User: The target is a fungal thioredoxin-like protein: MAAVKQIVDKAISENAIAVFSKSYCPYCKAAKETLAAFTKDFYVIELDQESNGADIQNYLGEKTQQRTVPNIFIKGKHIGGNSDLSSLKSSGKLKSLIEA

The starting nanobody, numbered sequentially along its chain, is: EVQLLESGGGEVQPGGSLRLSCAASGFTSSPDVMSWYRQAPGKQREWVSTILFGDSTLYAESVKGRFTISRDNAKNTLYLQMSSLRAEDTAVYYCAKPKQPEGRFRVGREDPLYWGQGTLVTVKP

Here is the predicted structure of the unmutated complex.
Amino acid sequence: MAAVKQIVDKAISENAIAVFSKSYCPYCKAAKETLAAFTKDFYVIELDQESNGADIQNYLGEKTQQRTVPNIFIKGKHIGGNSDLSSLKSSGKLKSLIEA
Amino acid sequence: EVQLLESGGGEVQPGGSLRLSCAASGFTSSPDVMSWYRQAPGKQREWVSTILFGDSTLYAESVKGRFTISRDNAKNTLYLQMSSLRAEDTAVYYCAKPKQPEGRFRVGREDPLYWGQGTLVTVKP
């Protein structure tokens, strides 16, 4: 539990953009494609490729009240999933949030 | 030891096509994340495309719709099919592989990666 907390918190604090993802998930792919359009450095943890991925996902659920992937953080703030990211993009707020 | 060897570069007219290959060796397991980068004269090396587990693909906006990344796991070879080439695509193209095969990676960053020697693509006016 302490190790999982450290993994998640470090990913969020040390990276401007952190995406908790599953490699086979279409919504996760869509989120990564949206972020890639800005040519920004973003950090990914593929939970299905991690031995403790289920524990990470459970911790994210406790931390954020979101158990689904993608689970996205920008500048330390919980953005939510793919639909939340898409809303920020379409409203024009995503670019300013990444660049702030 | 990991080695990446690019080929397929050359001179091409605008609107033309090229297919780049990257022969990968020194791996004892299945390929994971692999990428293409490019460096134009006087510019920083920039990310072009990445292929992920399950052959999911990502592209930089500047090449999306024109370039296709793929791989043949049986041959340990990464490909970049380039179409509708433009003068701004002139660069040395590099293939790259993360040094850590875990499910953690960055898109758009260069380190820590294994790099090839590069292959030159020149799009003539």

Reply: All structures and effects of swaps described here come from computed predictions rather than measurements.

User: The first trial is L58T/R104Y. The binder's L58, in CDR2, rests on target K32 and E33. Its R104, in CDR3, lies against target I7, Y43 and I45 and forms a salt bridge with E50. What happens?

Reply: The pair is predicted to be very harmful, so the starting design stays. No reliable binding pose emerges. Losing leucine's packing or arginine's charge pairing could be responsible, but this trial cannot separate them.

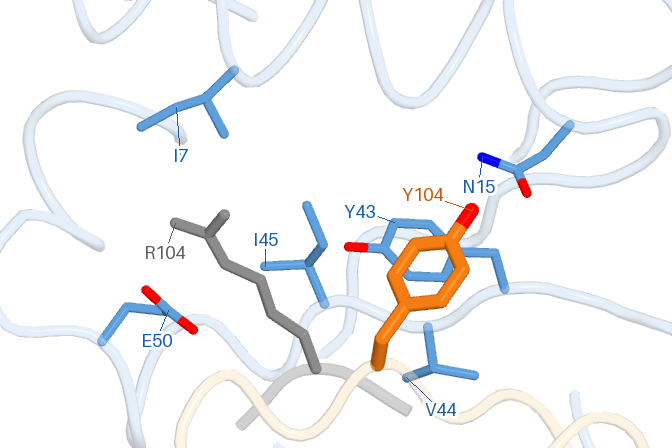
R104Y is overlaid on the earlier pose near target I7, Y43, I45 and E50, with the old side chain gray, the new one orange and target residues blue. Throughout, dashed lines are the polar contacts of just the one model drawn; the text counts only contacts that most of the models share.

User: What about L52E/L58E? Both CDR2 leucines touch target K32, and L58 also meets E33.

Reply: This too is predicted to be very harmful, and the binder's placement becomes uncertain. Glutamate might seem to suit a lysine, but the leucines probably cover the hydrocarbon part of K32, and an acid at 58 could repel E33.

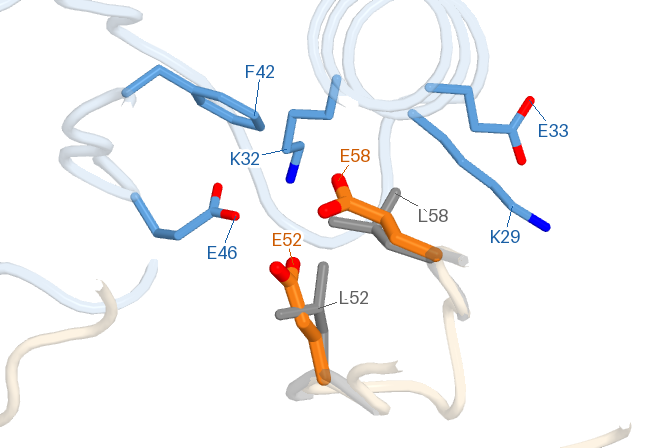
L52E/L58E is overlaid on the earlier pose beside target K29, K32 and E33.

User: F105 in CDR3 packs against target V44 and E46, with a backbone hydrogen bond to V44. How does F105R fare?

Reply: It is predicted to be strongly harmful, leaving no dependable pose. Arginine could in principle pair with target E46, but this site seems to need an aromatic face.

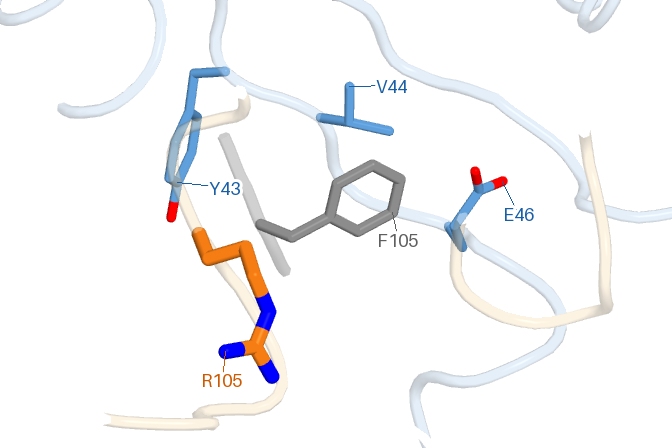
F105R is shown with target Y43, V44 and E46.

User: And R104F, replacing the arginine that spans target I7, Y43, I45 and E50?

Reply: The swap is predicted to be very harmful. The complex is too uncertain for contacts to be read, though phenylalanine cannot keep the salt bridge to E50, which may explain the loss.

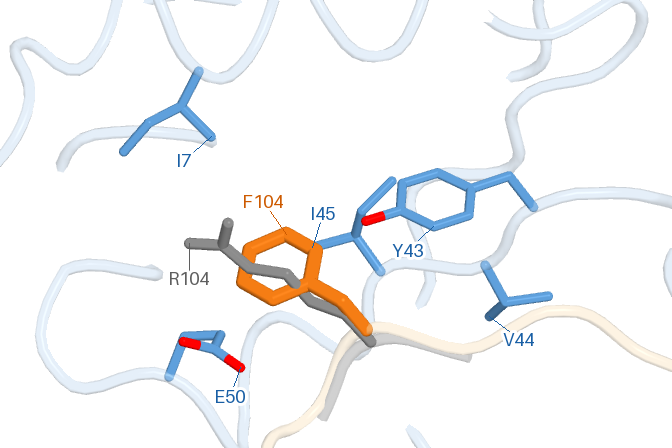
R104F appears among target I7, Y43, I45 and E50.

User: R109 in CDR3 leans on target D41 and forms a salt bridge with it. What does R109G do?

Reply: R109G is predicted to be helpful and gives the best design so far. Glycine only grazes target K40 and D41, while binder R106 shifts its packing from target Y43 to D41. Removing the side chain may let the loop settle and give R106 access to that acid.

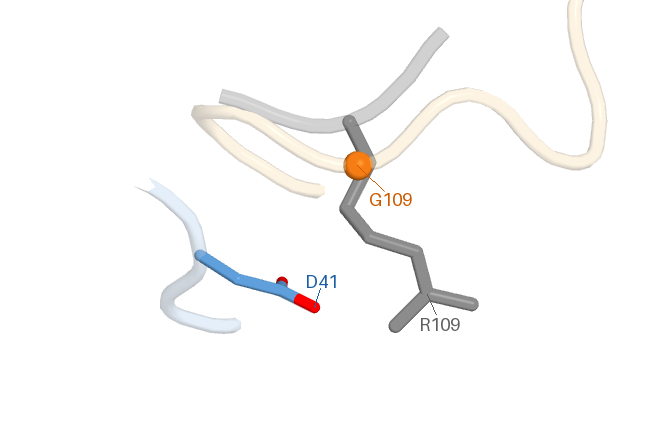
R109G is shown beside target D41.

User: On that background comes P101S/F105Y, both in CDR3. P101 has no consistent target contact, and F105 sits on target V44 and E46.

Reply: Together they are predicted to be helpful, and both carry forward. Y105 keeps the packing and backbone bond and adds hydrogen bonds to target K32 and E46, while S101 still lacks a steady partner. The new hydroxyl is a plausible cause, but removing proline could also relax the loop.

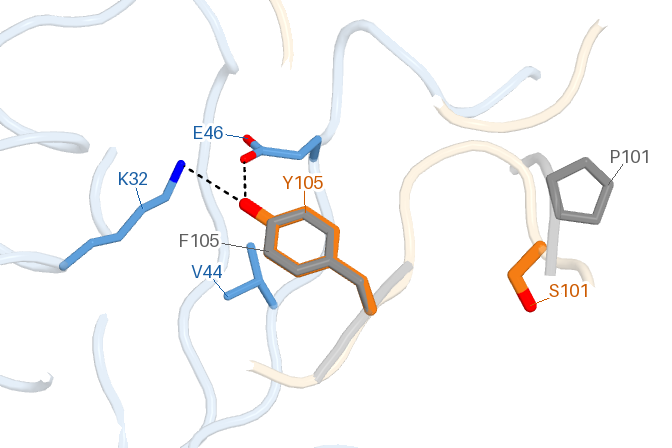
P101S/F105Y is shown with target K32, V44 and E46.

User: The backbone of G103 in CDR3 hydrogen-bonds to target E46 and E50. What follows from G103V?

Reply: Valine is predicted to be severely harmful, and no convincing pose remains. Its branched side chain may crowd the target or disfavor a backbone shape that glycine allows.

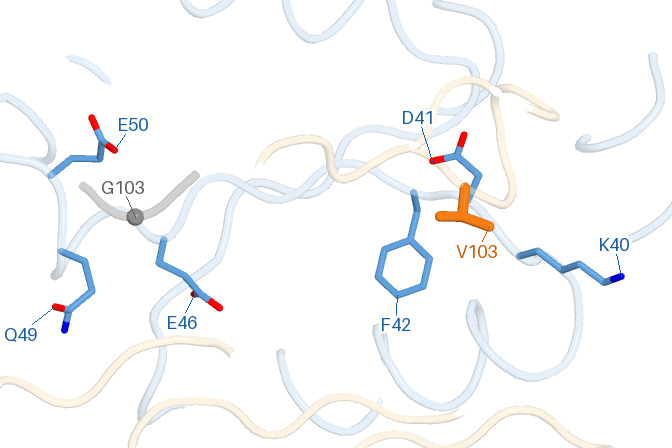
G103V is overlaid on the earlier pose, with target residues including E46, Q49 and E50.

User: E102 in CDR3 lies against target E50, another acid. How does E102G compare?

Reply: It is predicted to be helpful and joins the best design so far. G102 only brushes target Q49 and E50, so relief of charge repulsion is the likely reason. Elsewhere, the binder's framework E46 gains a salt bridge to target K40, while S56 eases off target K29 and Y105 loses its bond to target K32.

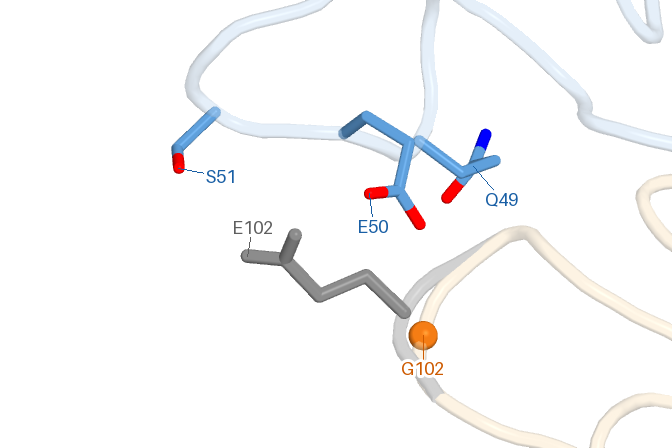
E102G appears beside target Q49, E50 and S51.

User: What about G103H, at the glycine whose backbone bonds to target E46 and E50?

Reply: Histidine is predicted to be very harmful. Yet it keeps the backbone bond to E46, packs against Q49 and E50 and hydrogen-bonds to E50. These contacts don't explain the result, but as with valine, the loop may accommodate a side chain only with strain.

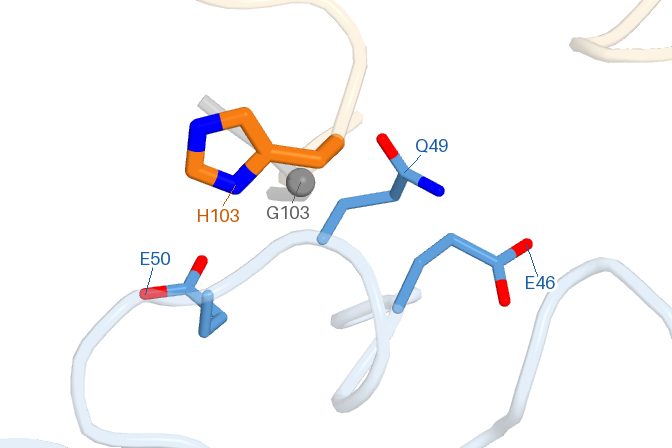
G103H is shown with target E46, Q49 and E50.

User: Binder Y105 packs against and hydrogen-bonds to target V44 and E46. What does Y105G do?

Reply: Removing the ring is predicted to be highly harmful, with no trustworthy pose left. Glycine can still make backbone bonds, so this result and F105R both suggest that the ring helps hold the segment in place.

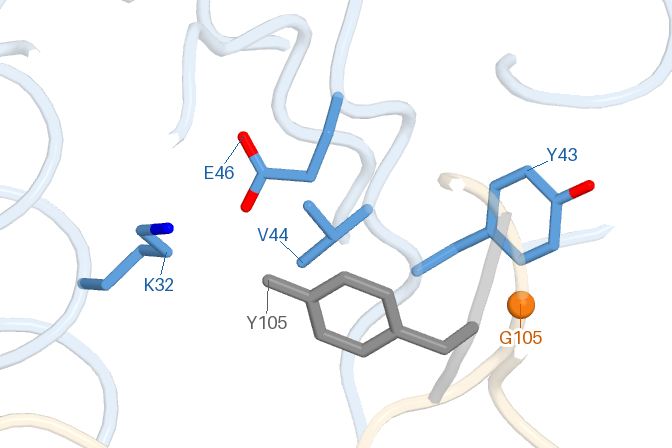
Y105G is shown with target K32, Y43, V44 and E46.

User: Take S56G/G109H. S56 in CDR2 skims target K29, and G109 now makes a backbone hydrogen bond with target K40.

Reply: The combination is predicted to be very harmful. G56 still skims K29, but H109 loses the backbone bond and only grazes K40 and D41. The salt bridges from binder E46 to target K40 and binder R106 to target D41 also disappear. Histidine may disturb this end of CDR3, though either swap could contribute.

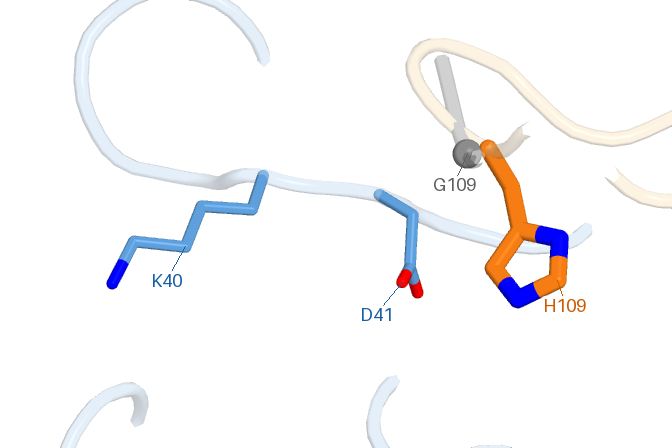
G109H appears beside target K40 and D41.

User: How does R104F fare in the best design so far, where R104 packs against target I45 and pairs with E50?

Reply: Again it is predicted to be very harmful. The ring reaches target I7, Y43, I45 and E50, but the salt bridge is gone, as are framework contacts from E46 to target K40 and E61 to target A37. Broader packing apparently cannot replace the charge.

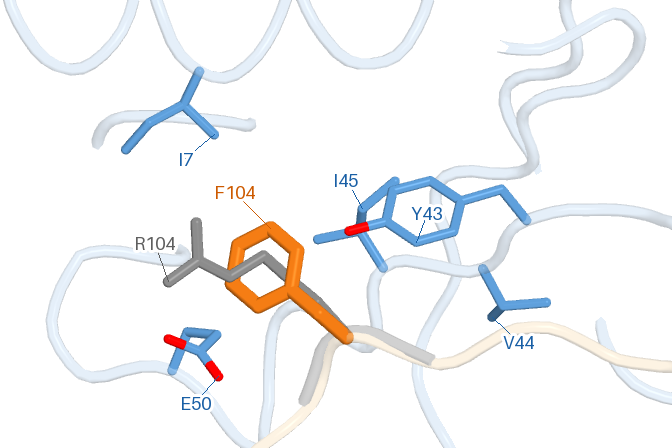
R104F is shown among target I7, Y43, I45 and E50.

User: And S56G alone, removing the serine that lightly touches target K29?

Reply: By itself it is predicted to be harmful. G56 has no consistent target contact, and glycine may loosen CDR2. The loss is smaller than with S56G/G109H, suggesting that histidine adds a cost there.

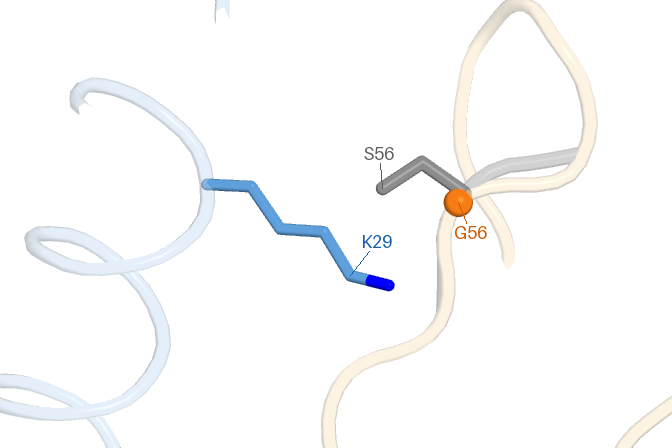
S56G is shown near target K29.

User: What if that serine at the edge of target K29 becomes threonine, S56T?

Reply: That is also predicted to be harmful. Threonine does pack against K29, so the contacts offer no clear explanation. Serine may simply suit the local turn better than a more flexible or a branched residue.

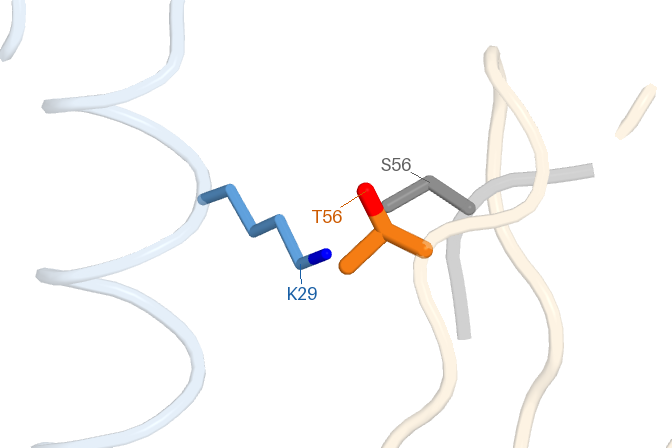
S56T is shown near target K29.

User: F53 in CDR2 lies against target S23, E46 and Q49. What happens with F53P?

Reply: Proline is predicted to be harmful. Of those partners it keeps only Q49, and binder E61 loses contact with target A37. The smaller ring probably covers too little of the patch.

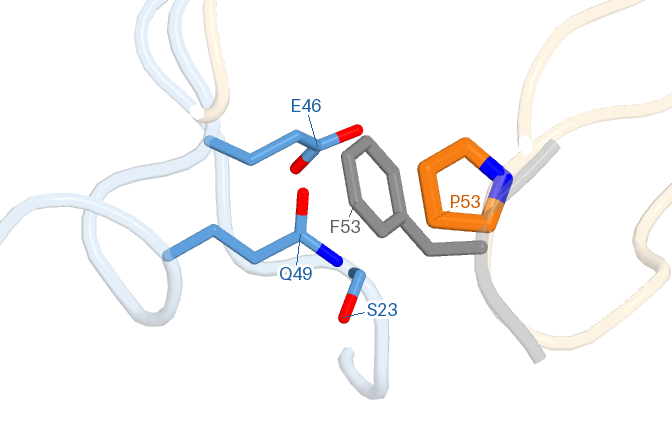
F53P appears with target S23, E46 and Q49.

User: G108 in CDR3 makes only glancing contact with target K40 and D41. How about G108D?

Reply: The swap is predicted to be strongly harmful. D108 packs against K40 and bonds to its backbone, but binder G109 and E46 lose their bonds to that lysine, and framework W47 leaves target A36. The local gain seems to displace a better arrangement.

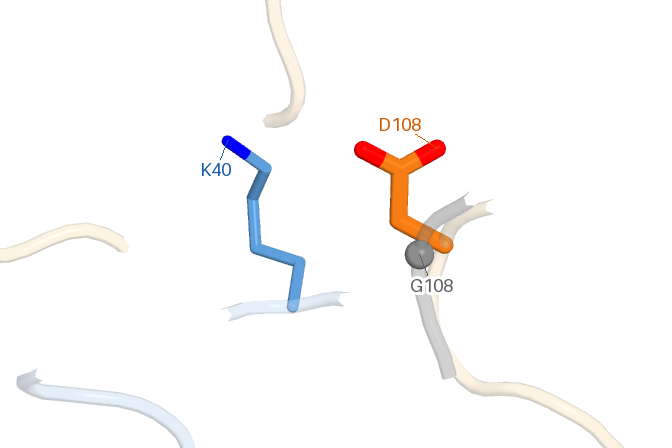
G108D is shown beside target K40.

User: What does F53N do, replacing the ring that covers target S23, E46 and Q49?

Reply: Asparagine is predicted to be very harmful. It retains just a faint contact with Q49. Since proline keeps some packing and costs less, this position appears to reward nonpolar surface.

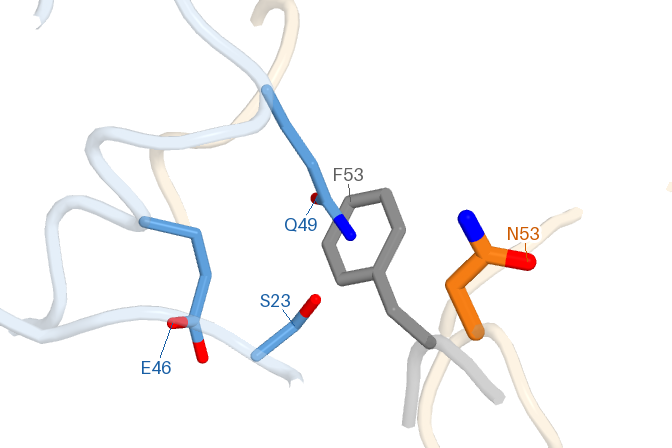
F53N is shown with target S23, E46 and Q49.

User: And R104Y alone, at the arginine that rests on target I45 and pairs with E50?

Reply: Tyrosine is predicted to be harmful, so arginine stays. Y104 packs against target I7, I45 and E50 without a salt bridge, and the framework contacts to target K40 and A37 drop away. It costs less than phenylalanine, perhaps because its hydroxyl better suits the neighboring acid.

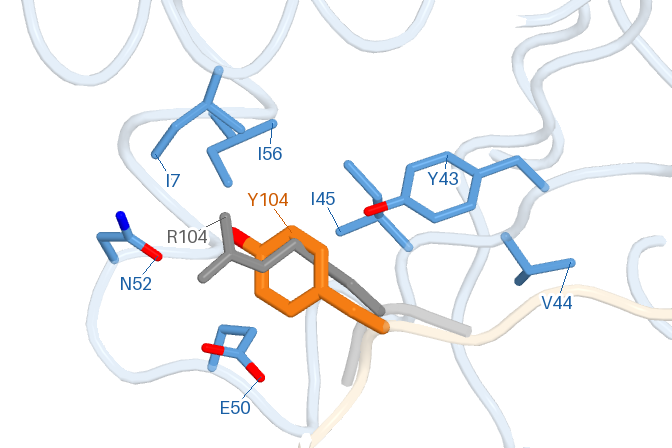
R104Y appears among target I7, Y43, I45 and E50.

User: Which design is best overall?

Reply: The one carrying P101S/E102G/F105Y/R109G, which is predicted to be far better than the start: EVQLLESGGGEVQPGGSLRLSCAASGFTSSPDVMSWYRQAPGKQREWVSTILFGDSTLYAESVKGRFTISRDNAKNTLYLQMSSLRAEDTAVYYCAKPKQSGGRYRVGGEDPLYWGQGTLVTVKP

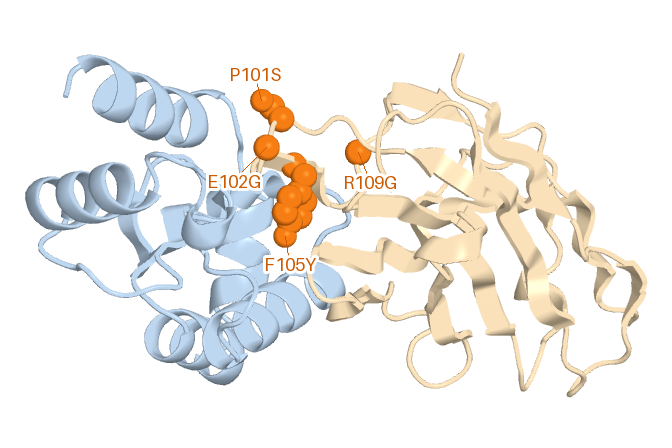
The whole final complex shows the target in pale blue and the binder in pale orange, with side chains that differ from the start as orange spheres.

User: What does this target want from a binder?

Reply: The predictions favor a CDR3 that runs along a target strand, with binder 103, 105, 107 and 109 pairing backbone to backbone with target E46, V44, F42 and the adjoining K40. Along it they prefer arginine at 104 for target E50 and an aromatic ring at 105 over V44 and E46. Binder R106 reaches target N15 and D41, though no trial varies it. Glycine is the best of the residues tried at 102, 103, 108 and 109.

In CDR2, the predictions favor a large nonpolar ring at 53 and serine at 56, and probably the leucines at 52 and 58, which change only in paired swaps. Framework E46, W47 and E61 add contacts to target K40, A36 and A37.

They disfavor an acid beside target E50, acids replacing both CDR2 leucines, bulk at the CDR3 glycines, and loss of the charge at 104 or the aromatic rings at 53 and 105. Extra local contacts are not enough, especially when they come at the expense of a salt bridge or the backbone pairing.